The target was a CheY chemotaxis protein or CheY-like receiver (REC) domain from Alphaproteobacteria.

Target sequence: MSGLPGCRVLLVEDESLVAMMAEDMLLDLGCEVVVAMRLEQALAQARTQPFDLAVLDVNLGEARSYPVADLLRQTGVPFLFATGYGRRGVDPAYQAAPVMQKPYRMAELEALLAGLLADGATDPATTAGRTACRCREPDDGASRFRADPAP

Starting binder sequence: SFEYRYPSFFEAIKEYLKEAVENEEDEEEIKEKMLRRARRIYKRFSKENPGEAEELYKYIEQYIIKKLKELFQ

Backbone model:
Amino acid sequence: MSGLPGCRVLLVEDESLVAMMAEDMLLDLGCEVVVAMRLEQALAQARTQPFDLAVLDVNLGEARSYPVADLLRQTGVPFLFATGYGRRGVDPAYQAAPVMQKPYRMAELEALLAGLLADGATDPATTAGRTACRCREPDDGASRFRADPAP
Amino acid sequence: SFEYRYPSFFEAIKEYLKEAVENEEDEEEIKEKMLRRARRIYKRFSKENPGEAEELYKYIEQYIIKKLKELFQ
């Protein structure tokens, strides 16, 4: 369960004390953590920064975190939901995602996040940036991870 | 009480302490780690809620001590 050190995690949690506790757990696991406490902040962070994983509280006050889940799905970032009610707290449209029941537990966070990394590692092509074609591997020095955008 | 006002937070403290005891960590080490975490939380919380933070911190401290005694009985 030691694949987490160095991972960049988006933590979306609207209760300040709970967020600080969860952040400390993730830091203890060796992760880098960005905390967003509101939906708009979470969307902005997910759009502008790379993340390896995300932890999404379902309820963010009057909002739900499902738009963040949609964006992360589109960009290939694995995530889990955290809820006070387990799977019952997650809309059926999103129940394929792993779910942990709050309160956050460090061992459960570690196990679920490590599992997400292991599953994500089977699709390395999605981390290569914009890919219009895969027939050329070593072009423009970006075939490894990043292709320059074509005009 | 603060426990009823912040139930998710105190449940998280309780679960962390249970986990640490199950991992056979030393009682004083567990206490020191949680108190350091509580101080970090106090510092941030006091900026946002200055009238309440000191009382909350004292409550957290006593809560940690009480729960550790219960877990190490």
């Amino acid at each position: 369960m030691s694949g987490l050190p160095g991972c960049r995690v988006l933590l979306v949690e609207d209760e300040s004390l709970v967020a600080m506790m969860a952040e400390d757990m993730l830091l203890d696991l060796g992760c880098e953590v960005v905390v967003a406490m509101r939906l708009e902040q979470a969307l902005a962070q997910a759009r502008t920064q790379p993340f390896d994983l995300a932890v999404l509280d379902v309820n963010l006050g009057e909002a739900r975190s499902y738009p963040v889940a949609d964006l992360l799905r589109q960009t290939g970032v694995p995530f889990l939901f955290a809820t006070g009610y387990g799977r019952r707290g997650v809309d059926p449209a999103y129940q394929a995602a792993p779910v942990m029941q709050k309160p956050y537990r460090m061992a459960e966070l570690e196990a679920l996040l490590a599992g997400l990394l292991a599953d994500g590692a089977t699709d390395p092509a999605t981390t290569a940036g914009r890919t219009a074609c895969r027939c050329r591997e070593p072009d423009d020095g970006a075939s490894r991870f990043r292709a320059d955008p074509a005009p | 009480s603060f426990e009823y006002r912040y139930p998710s937070f105190f449940e998280a403290i309780k679960e962390y302490l249970k986990e640490a005891v199950e991992n056979e960590e030393d009682e004083e080490e567990i206490k020191e780690k949680m108190l350091r975490r509580a101080r970090r939380i106090y510092k941030r919380f006091s900026k946002e809620n200055p009238g309440e933070a000191e009382e909350l911190y004292k409550y957290i401290e006593q809560y940690i001590i009480k729960k550790l005694k219960e877990l190490f009985q």

All structures and binding effects described here, however plausible, were computed rather than measured.

## Trial 1: positions 8, 19 and 45

The binder received asparagine in place of Ser8, arginine in place of Glu19 and isoleucine in place of Phe45. Ser8 had grazed target Glu15, Val18 and Pro103, Glu19 had hydrogen-bonded to the backbone of target Met106 and Ala107, and Phe45 had rested against target Leu17. Predicted affinity declined sharply from the running best, still the starting design. No reliable binding pose emerged. Arginine may have been repelled by target Arg105, though no edit was isolated.

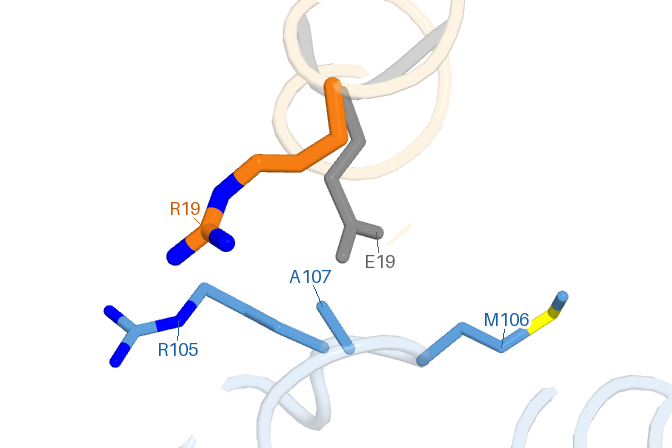
Arginine in place of binder Glu19 near target Arg105, Met106 and Ala107, with the old side chain gray, the new one orange and target residues blue. Dashes in these pictures mark polar contacts in a single prediction; the description keeps to bonds found in a majority of the models.

## Trial 2: positions 37 and 45

The binder's second helix took asparagine in place of Arg37 and serine in place of Phe45. Arg37 had lain against target Met21 and formed salt bridges with Asp24 and Asp28, while Phe45 had covered target Leu17. With these edits, predicted binding was weakened. The complex could not be modelled confidently. Losing either the charge pairing or the hydrophobic cover could have been responsible.

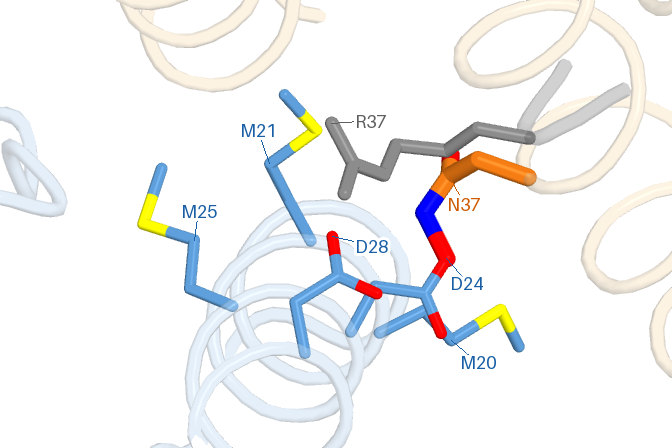
Asparagine in place of binder Arg37, with target Met21, Asp24 and Asp28.

## Trial 3: position 19

The only edit was methionine in place of Glu19, the first-helix residue hydrogen-bonded to the backbone of target Met106 and Ala107. The modelled interface was less stable afterward, and its geometry was uncertain. Methionine is uncharged and accepts hydrogen bonds poorly, so it probably could not substitute for the carboxylate.

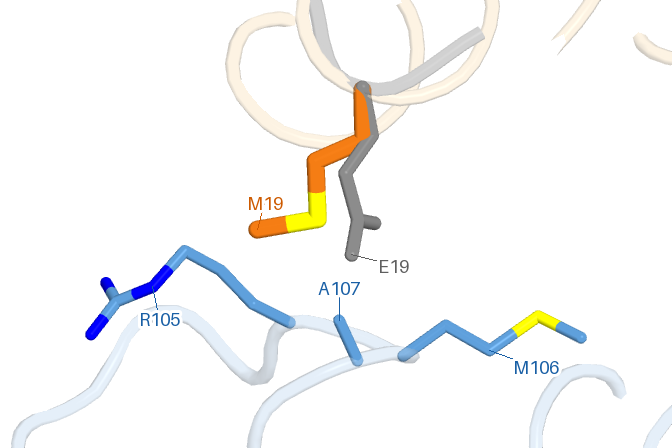
Methionine in place of binder Glu19, overlaid on the earlier pose beside target Arg105, Met106 and Ala107.

## Trial 4: position 19

This trial put aspartate in place of Glu19, shortening the side chain that reached the backbone of target Met106 and Ala107. Predicted affinity showed no real departure from the running best. Asp19 exchanged that hydrogen bonding for a salt bridge with target Arg105, against which binder Glu15 no longer packed. Either acid apparently found a partner here, unlike methionine. Glu19 was retained.

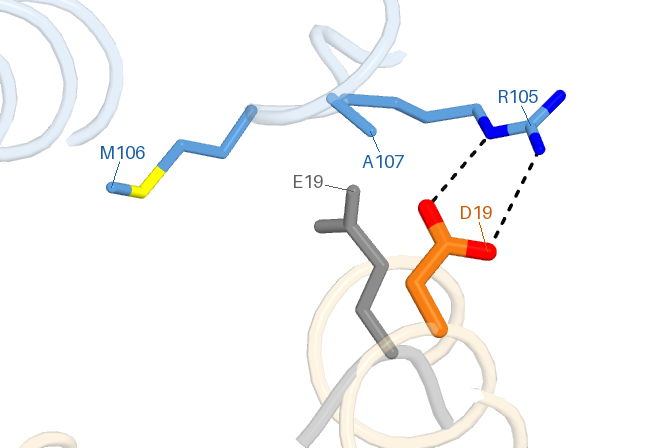
Aspartate in place of binder Glu19, with target Arg105, Met106 and Ala107.

## Trial 5: positions 11 and 19

The edits were isoleucine in place of Glu11, which had touched target Pro103, and arginine in place of Glu19, the partner of the target's backbone at Met106 and Ala107. Introducing them into the running best weakened predicted binding. No dependable pose was found. The result was consistent with a preference for an acid at position 19, although isoleucine may have contributed.

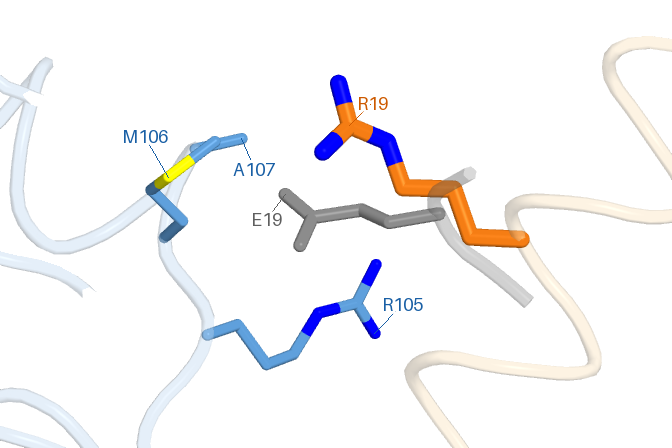
Arginine in place of binder Glu19, beside target Arg105, Met106 and Ala107.

## Trial 6: positions 45 and 56

Tyrosine in place of Phe45 was paired with isoleucine in place of Leu56, in the binder's third helix. Both original residues had contacted target Leu17. The interface was predicted to be less stable, and the binder's placement was unresolved. An added hydroxyl or a shifted branch point may have disturbed a close fit around Leu17.

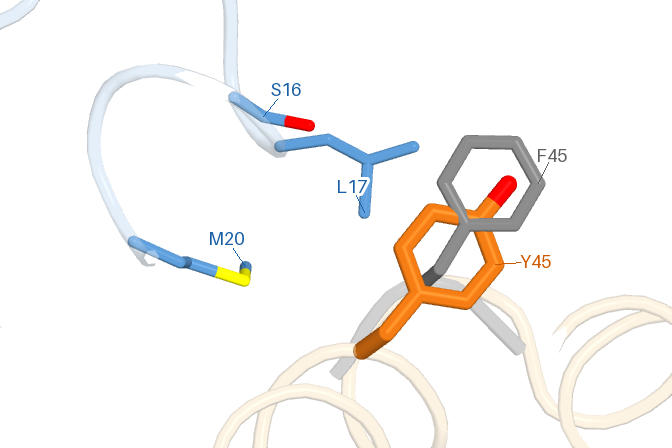
Tyrosine in place of binder Phe45, with target Ser16, Leu17 and Met20.

## Trial 7: positions 15 and 56

The binder took aspartate in place of Glu15, which had lain along target Pro103 and Arg105, and tryptophan in place of Leu56, which had met target Leu17. Computed affinity fell below that of the running best. No trustworthy pose resulted. Aspartate may have been too short, or tryptophan too bulky.

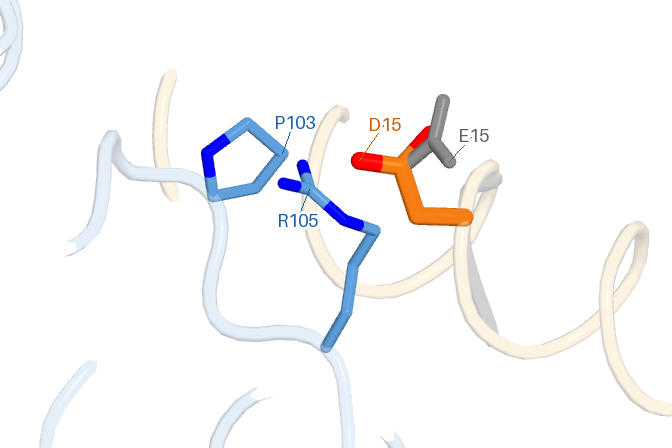
Aspartate in place of binder Glu15, overlaid on the earlier pose near target Pro103 and Arg105.

## Trial 8: positions 16, 40 and 45

This trial combined aspartate in place of Tyr16, lysine in place of Arg40 and tyrosine in place of Phe45. The original residues had, respectively, packed against target Met21, paired with Asp24 and contacted Leu17. Predicted binding was weakened, and the new contacts could not be established. Putting a charge beside hydrophobic Met21 was a possible cause, though Tyr45 had also featured in an earlier decline.

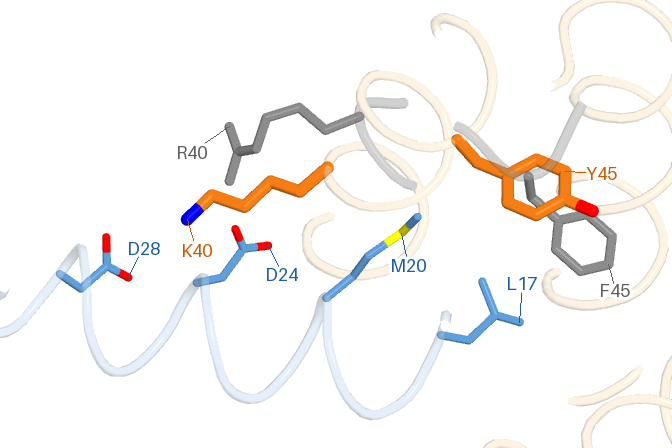
Tyrosine in place of binder Phe45 and lysine in place of Arg40, with target Leu17, Met20, Asp24 and Asp28.

## Trial 9: positions 6, 19 and 41

The edits were histidine in place of Tyr6, arginine in place of Glu19 and valine in place of Ile41. Tyr6 had reached from a loop to target Leu17, Glu19 had bonded to the backbone of target Met106 and Ala107, and Ile41 had touched target Met20. The interface was expected to be less stable, and no convincing pose was obtained. Smaller side chains may have loosened the packing, but arginine again confounded the interpretation.

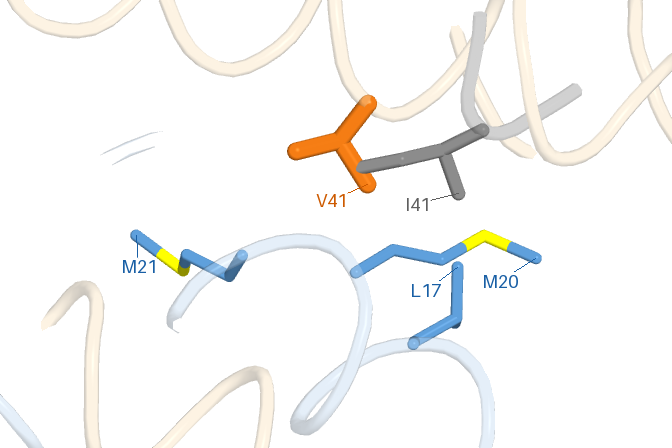
Valine in place of binder Ile41, with target Leu17, Met20 and Met21.

## Trial 10: position 12

The first helix received phenylalanine in place of Ala12, which had made only marginal contact with target Met21 and Pro103. Predicted affinity improved over the running best. The ring packed against target Val18, Met21, Ala22, Met25, Pro103 and Tyr104, although binder Glu15 lost its packing against Arg105. Phenylalanine probably filled a largely hydrophobic hollow that alanine had left open. The edit was carried forward.

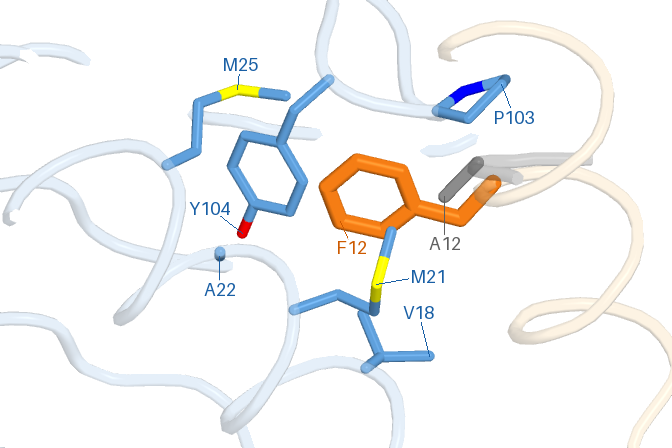
Phenylalanine in place of binder Ala12, among target Val18, Met21, Ala22, Met25, Pro103 and Tyr104.

## Trial 11: position 44

This trial placed glutamate in place of Arg44, a second-helix residue that had lain against target Met20 and formed a salt bridge with Glu23. Predicted binding was left essentially unchanged. Glu44 kept the Met20 contact but lost the salt bridge, and binder Glu22 lost its pairing with target Arg105. Packing by the side chain's stem may have mattered more than its charge. Arg44 stayed.

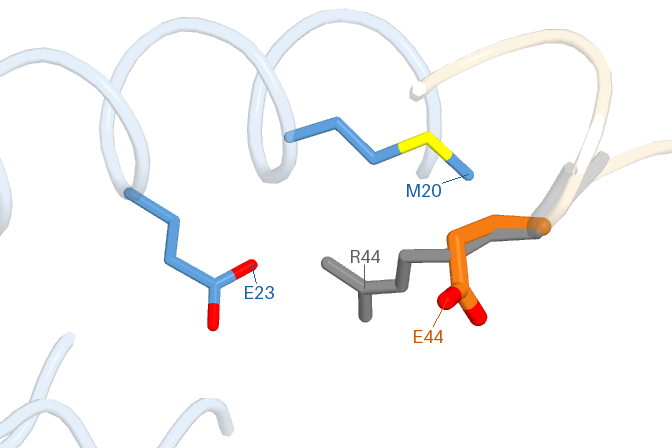
Glutamate in place of binder Arg44, with target Met20 and Glu23.

## Trial 12: position 12

The edit was proline in place of Phe12, whose ring had occupied the hollow bordered by target Met21, Met25 and Pro103. The modelled interface was far less stable, with no credible pose. Besides removing the aromatic packing, proline lacks a backbone amide hydrogen and probably distorted the binder's first helix.

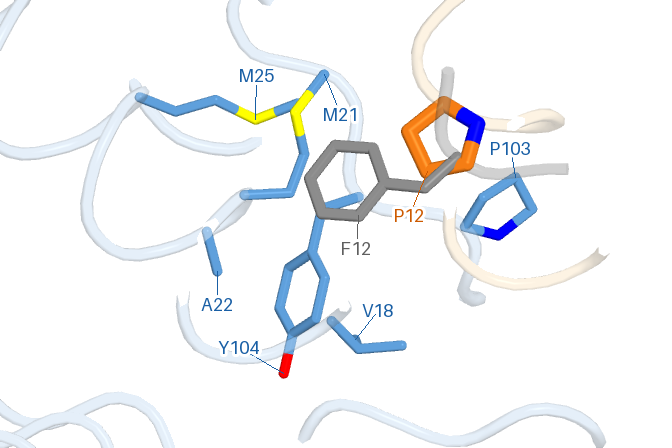
Proline in place of binder Phe12, with target Val18, Met21, Met25, Pro103 and Tyr104.

## Trial 13: positions 6 and 9

Phenylalanine in place of Tyr6 accompanied glutamate in place of Phe9. Both original residues had touched target Leu17, and Phe9, in the first helix, had also met Met21. Predicted affinity declined steeply from the running best. The binder could not be positioned reliably. Burying a carboxylate against hydrophobic residues seemed a likelier cause than losing a hydroxyl, but neither edit was tested alone.

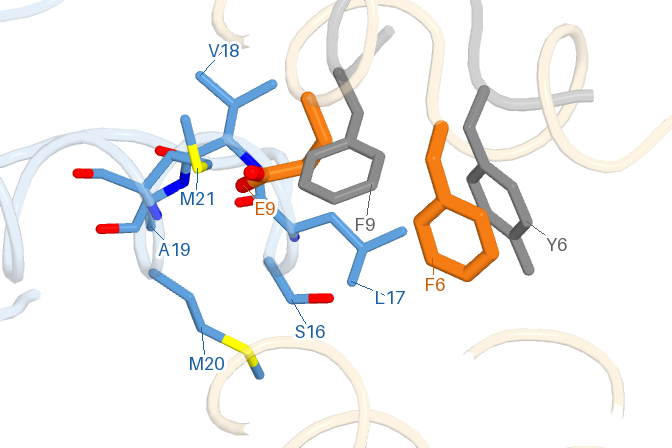
Glutamate in place of binder Phe9 and phenylalanine in place of Tyr6, overlaid on the earlier pose near target Leu17, Val18, Met20 and Met21.

## Trial 14: positions 9 and 19

The binder took tryptophan in place of Phe9, which had contacted target Leu17 and Met21, and glutamine in place of Glu19, which had rested against target Arg105 and Met106 and bonded to the backbone of Met106 and Ala107. Together these greatly weakened predicted binding, leaving the pose undetermined. The larger ring may have crowded its site, while glutamine removed the charge shared by glutamate and aspartate.

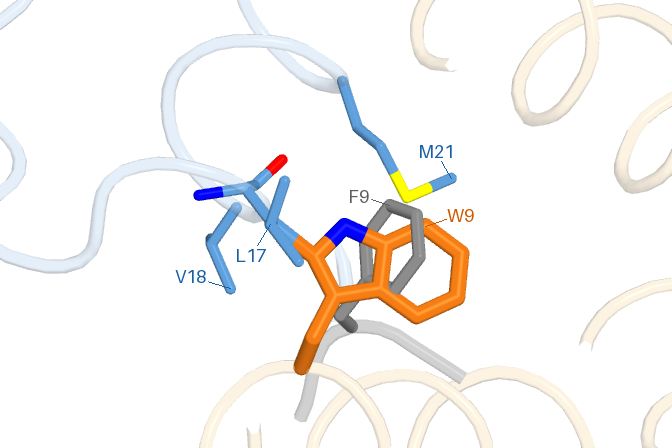
Tryptophan in place of binder Phe9, with target Leu17, Val18 and Met21.

## Trial 15: position 4

The edit was glutamate in place of Tyr4, a loop residue with no persistent target contact. The interface was predicted to be about as stable as before. Glu4 likewise made no lasting contact, which probably explained the tolerance, although binder Arg44 gained a salt bridge with target Asp24. The edit was not kept.

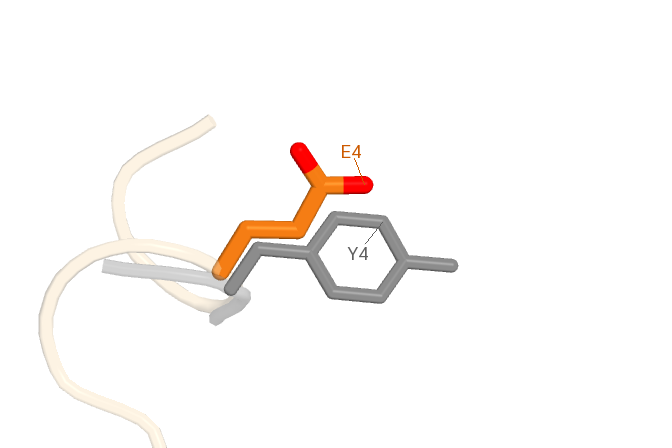
Glutamate in place of binder Tyr4, with no target residue close enough to be drawn.

## Trial 16: positions 12, 37 and 58

This trial combined valine in place of Phe12, lysine in place of Arg37 and glutamate in place of Lys58. Phe12 had filled the hollow by target Met21 and Pro103, Arg37 had touched Met21 and paired with Asp24 and Asp28, and third-helix Lys58 had made no steady contact. Predicted affinity rose above the running best.

Val12 packed only against target Met21 and Pro103. Lys37 lay against Asp24 and kept the Asp28 salt bridge, Glu58 stayed off the interface, and binder Glu19 gained packing against Ala107. These mostly reduced contacts did not explain the gain, but suggested that position 12 did not require a ring. All three edits were carried forward.

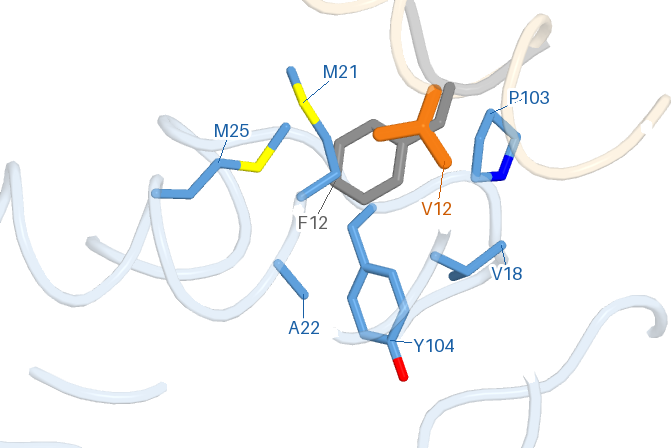
Valine in place of binder Phe12, with target Val18, Met21, Met25, Pro103 and Tyr104.

## Trial 17: positions 20 and 61

The edits were glycine in place of Ala20, in the first helix, and lysine in place of Glu61, in the third. Neither original residue had consistently touched the target. With both introduced, predicted binding improved.

The new residues also lacked steady contacts. Elsewhere, binder Glu15 regained packing against target Arg105 and Glu48 hydrogen-bonded to Ser16, while Glu11 and Glu19 lost packing against Pro103 and Ala107, respectively. A small shift in the binder's helices was possible, but the cause remained unclear. Both edits were kept.

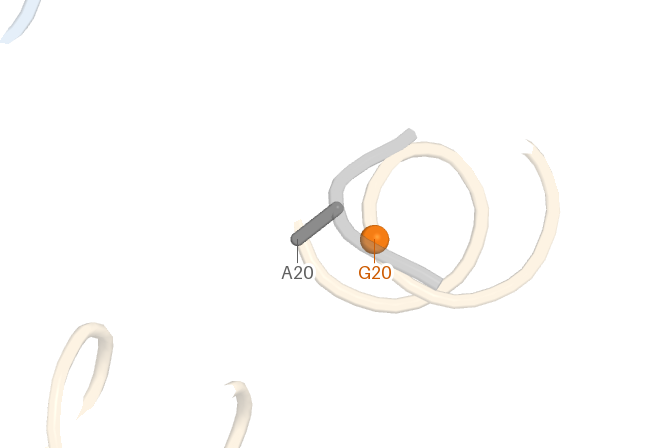
Glycine in place of binder Ala20, with no target residue near enough to be shown.

## Trial 18: position 11

The first helix received alanine in place of Glu11, which by then only brushed target Pro103. The modelled interface remained about as stable as before. Ala11 packed against Pro103, suggesting that a methyl group sufficed and the charge contributed little. The edit was not adopted.

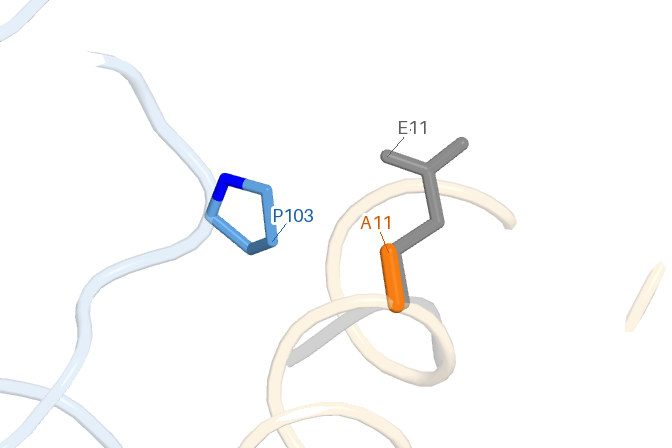
Alanine in place of binder Glu11, beside target Pro103.

## Final design and target preferences

The best design overall came from trial 17 and differed from the start by Val12, Gly20, Lys37, Glu58 and Lys61. It was predicted to bind far better than the starting design, with a confidently modelled interface.

Final binder sequence: SFEYRYPSFFEVIKEYLKEGVENEEDEEEIKEKMLRKARRIYKRFSKENPGEAEELYEYIKQYIIKKLKELFQ

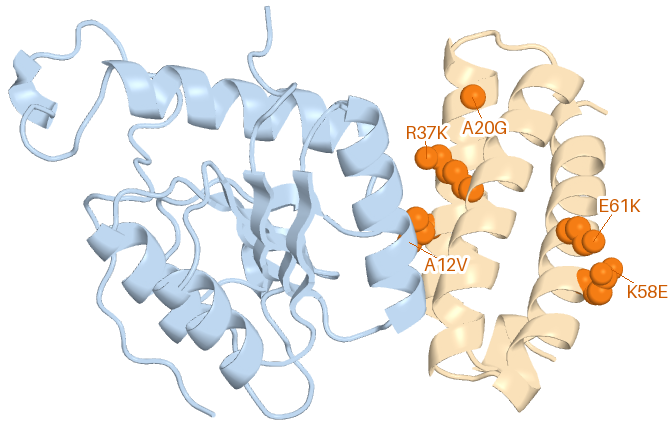
The final complex, with the target pale blue, the binder pale orange and side chains differing from the start as orange spheres.

The predictions favored hydrophobic cover over the target helix bearing Leu17, Met20 and Met21. Binder Tyr6, Phe9, Phe45 and Leu56 surrounded Leu17, while Val12, Tyr16, Met34 and Ile41 covered Met21, and Ile41 and Phe45 also met Met20. At position 12, phenylalanine outperformed alanine, and valine served in the best design.

Around this patch, the predictions favored complementary charges. Binder Lys37 paired with target Asp24 and Asp28 in the final model, and Arg40 with Asp24. Binder Glu15 and Glu22 paired with target Arg105, and position 19 suited an acid able to reach Arg105 or the neighbouring backbone. Binder Ser8 and Glu48 added hydrogen bonds to target Glu15 and Ser16, respectively. Binder positions 4, 11 and 44 tolerated the single edits tried.

The clearest things to avoid were proline at position 12 and loss of the acid at position 19. The predictions also disfavored variants that altered Phe9, Phe45 or Leu56, put a charge at position 16 or removed the one at position 37, although those edits were only ever tested in combination with others.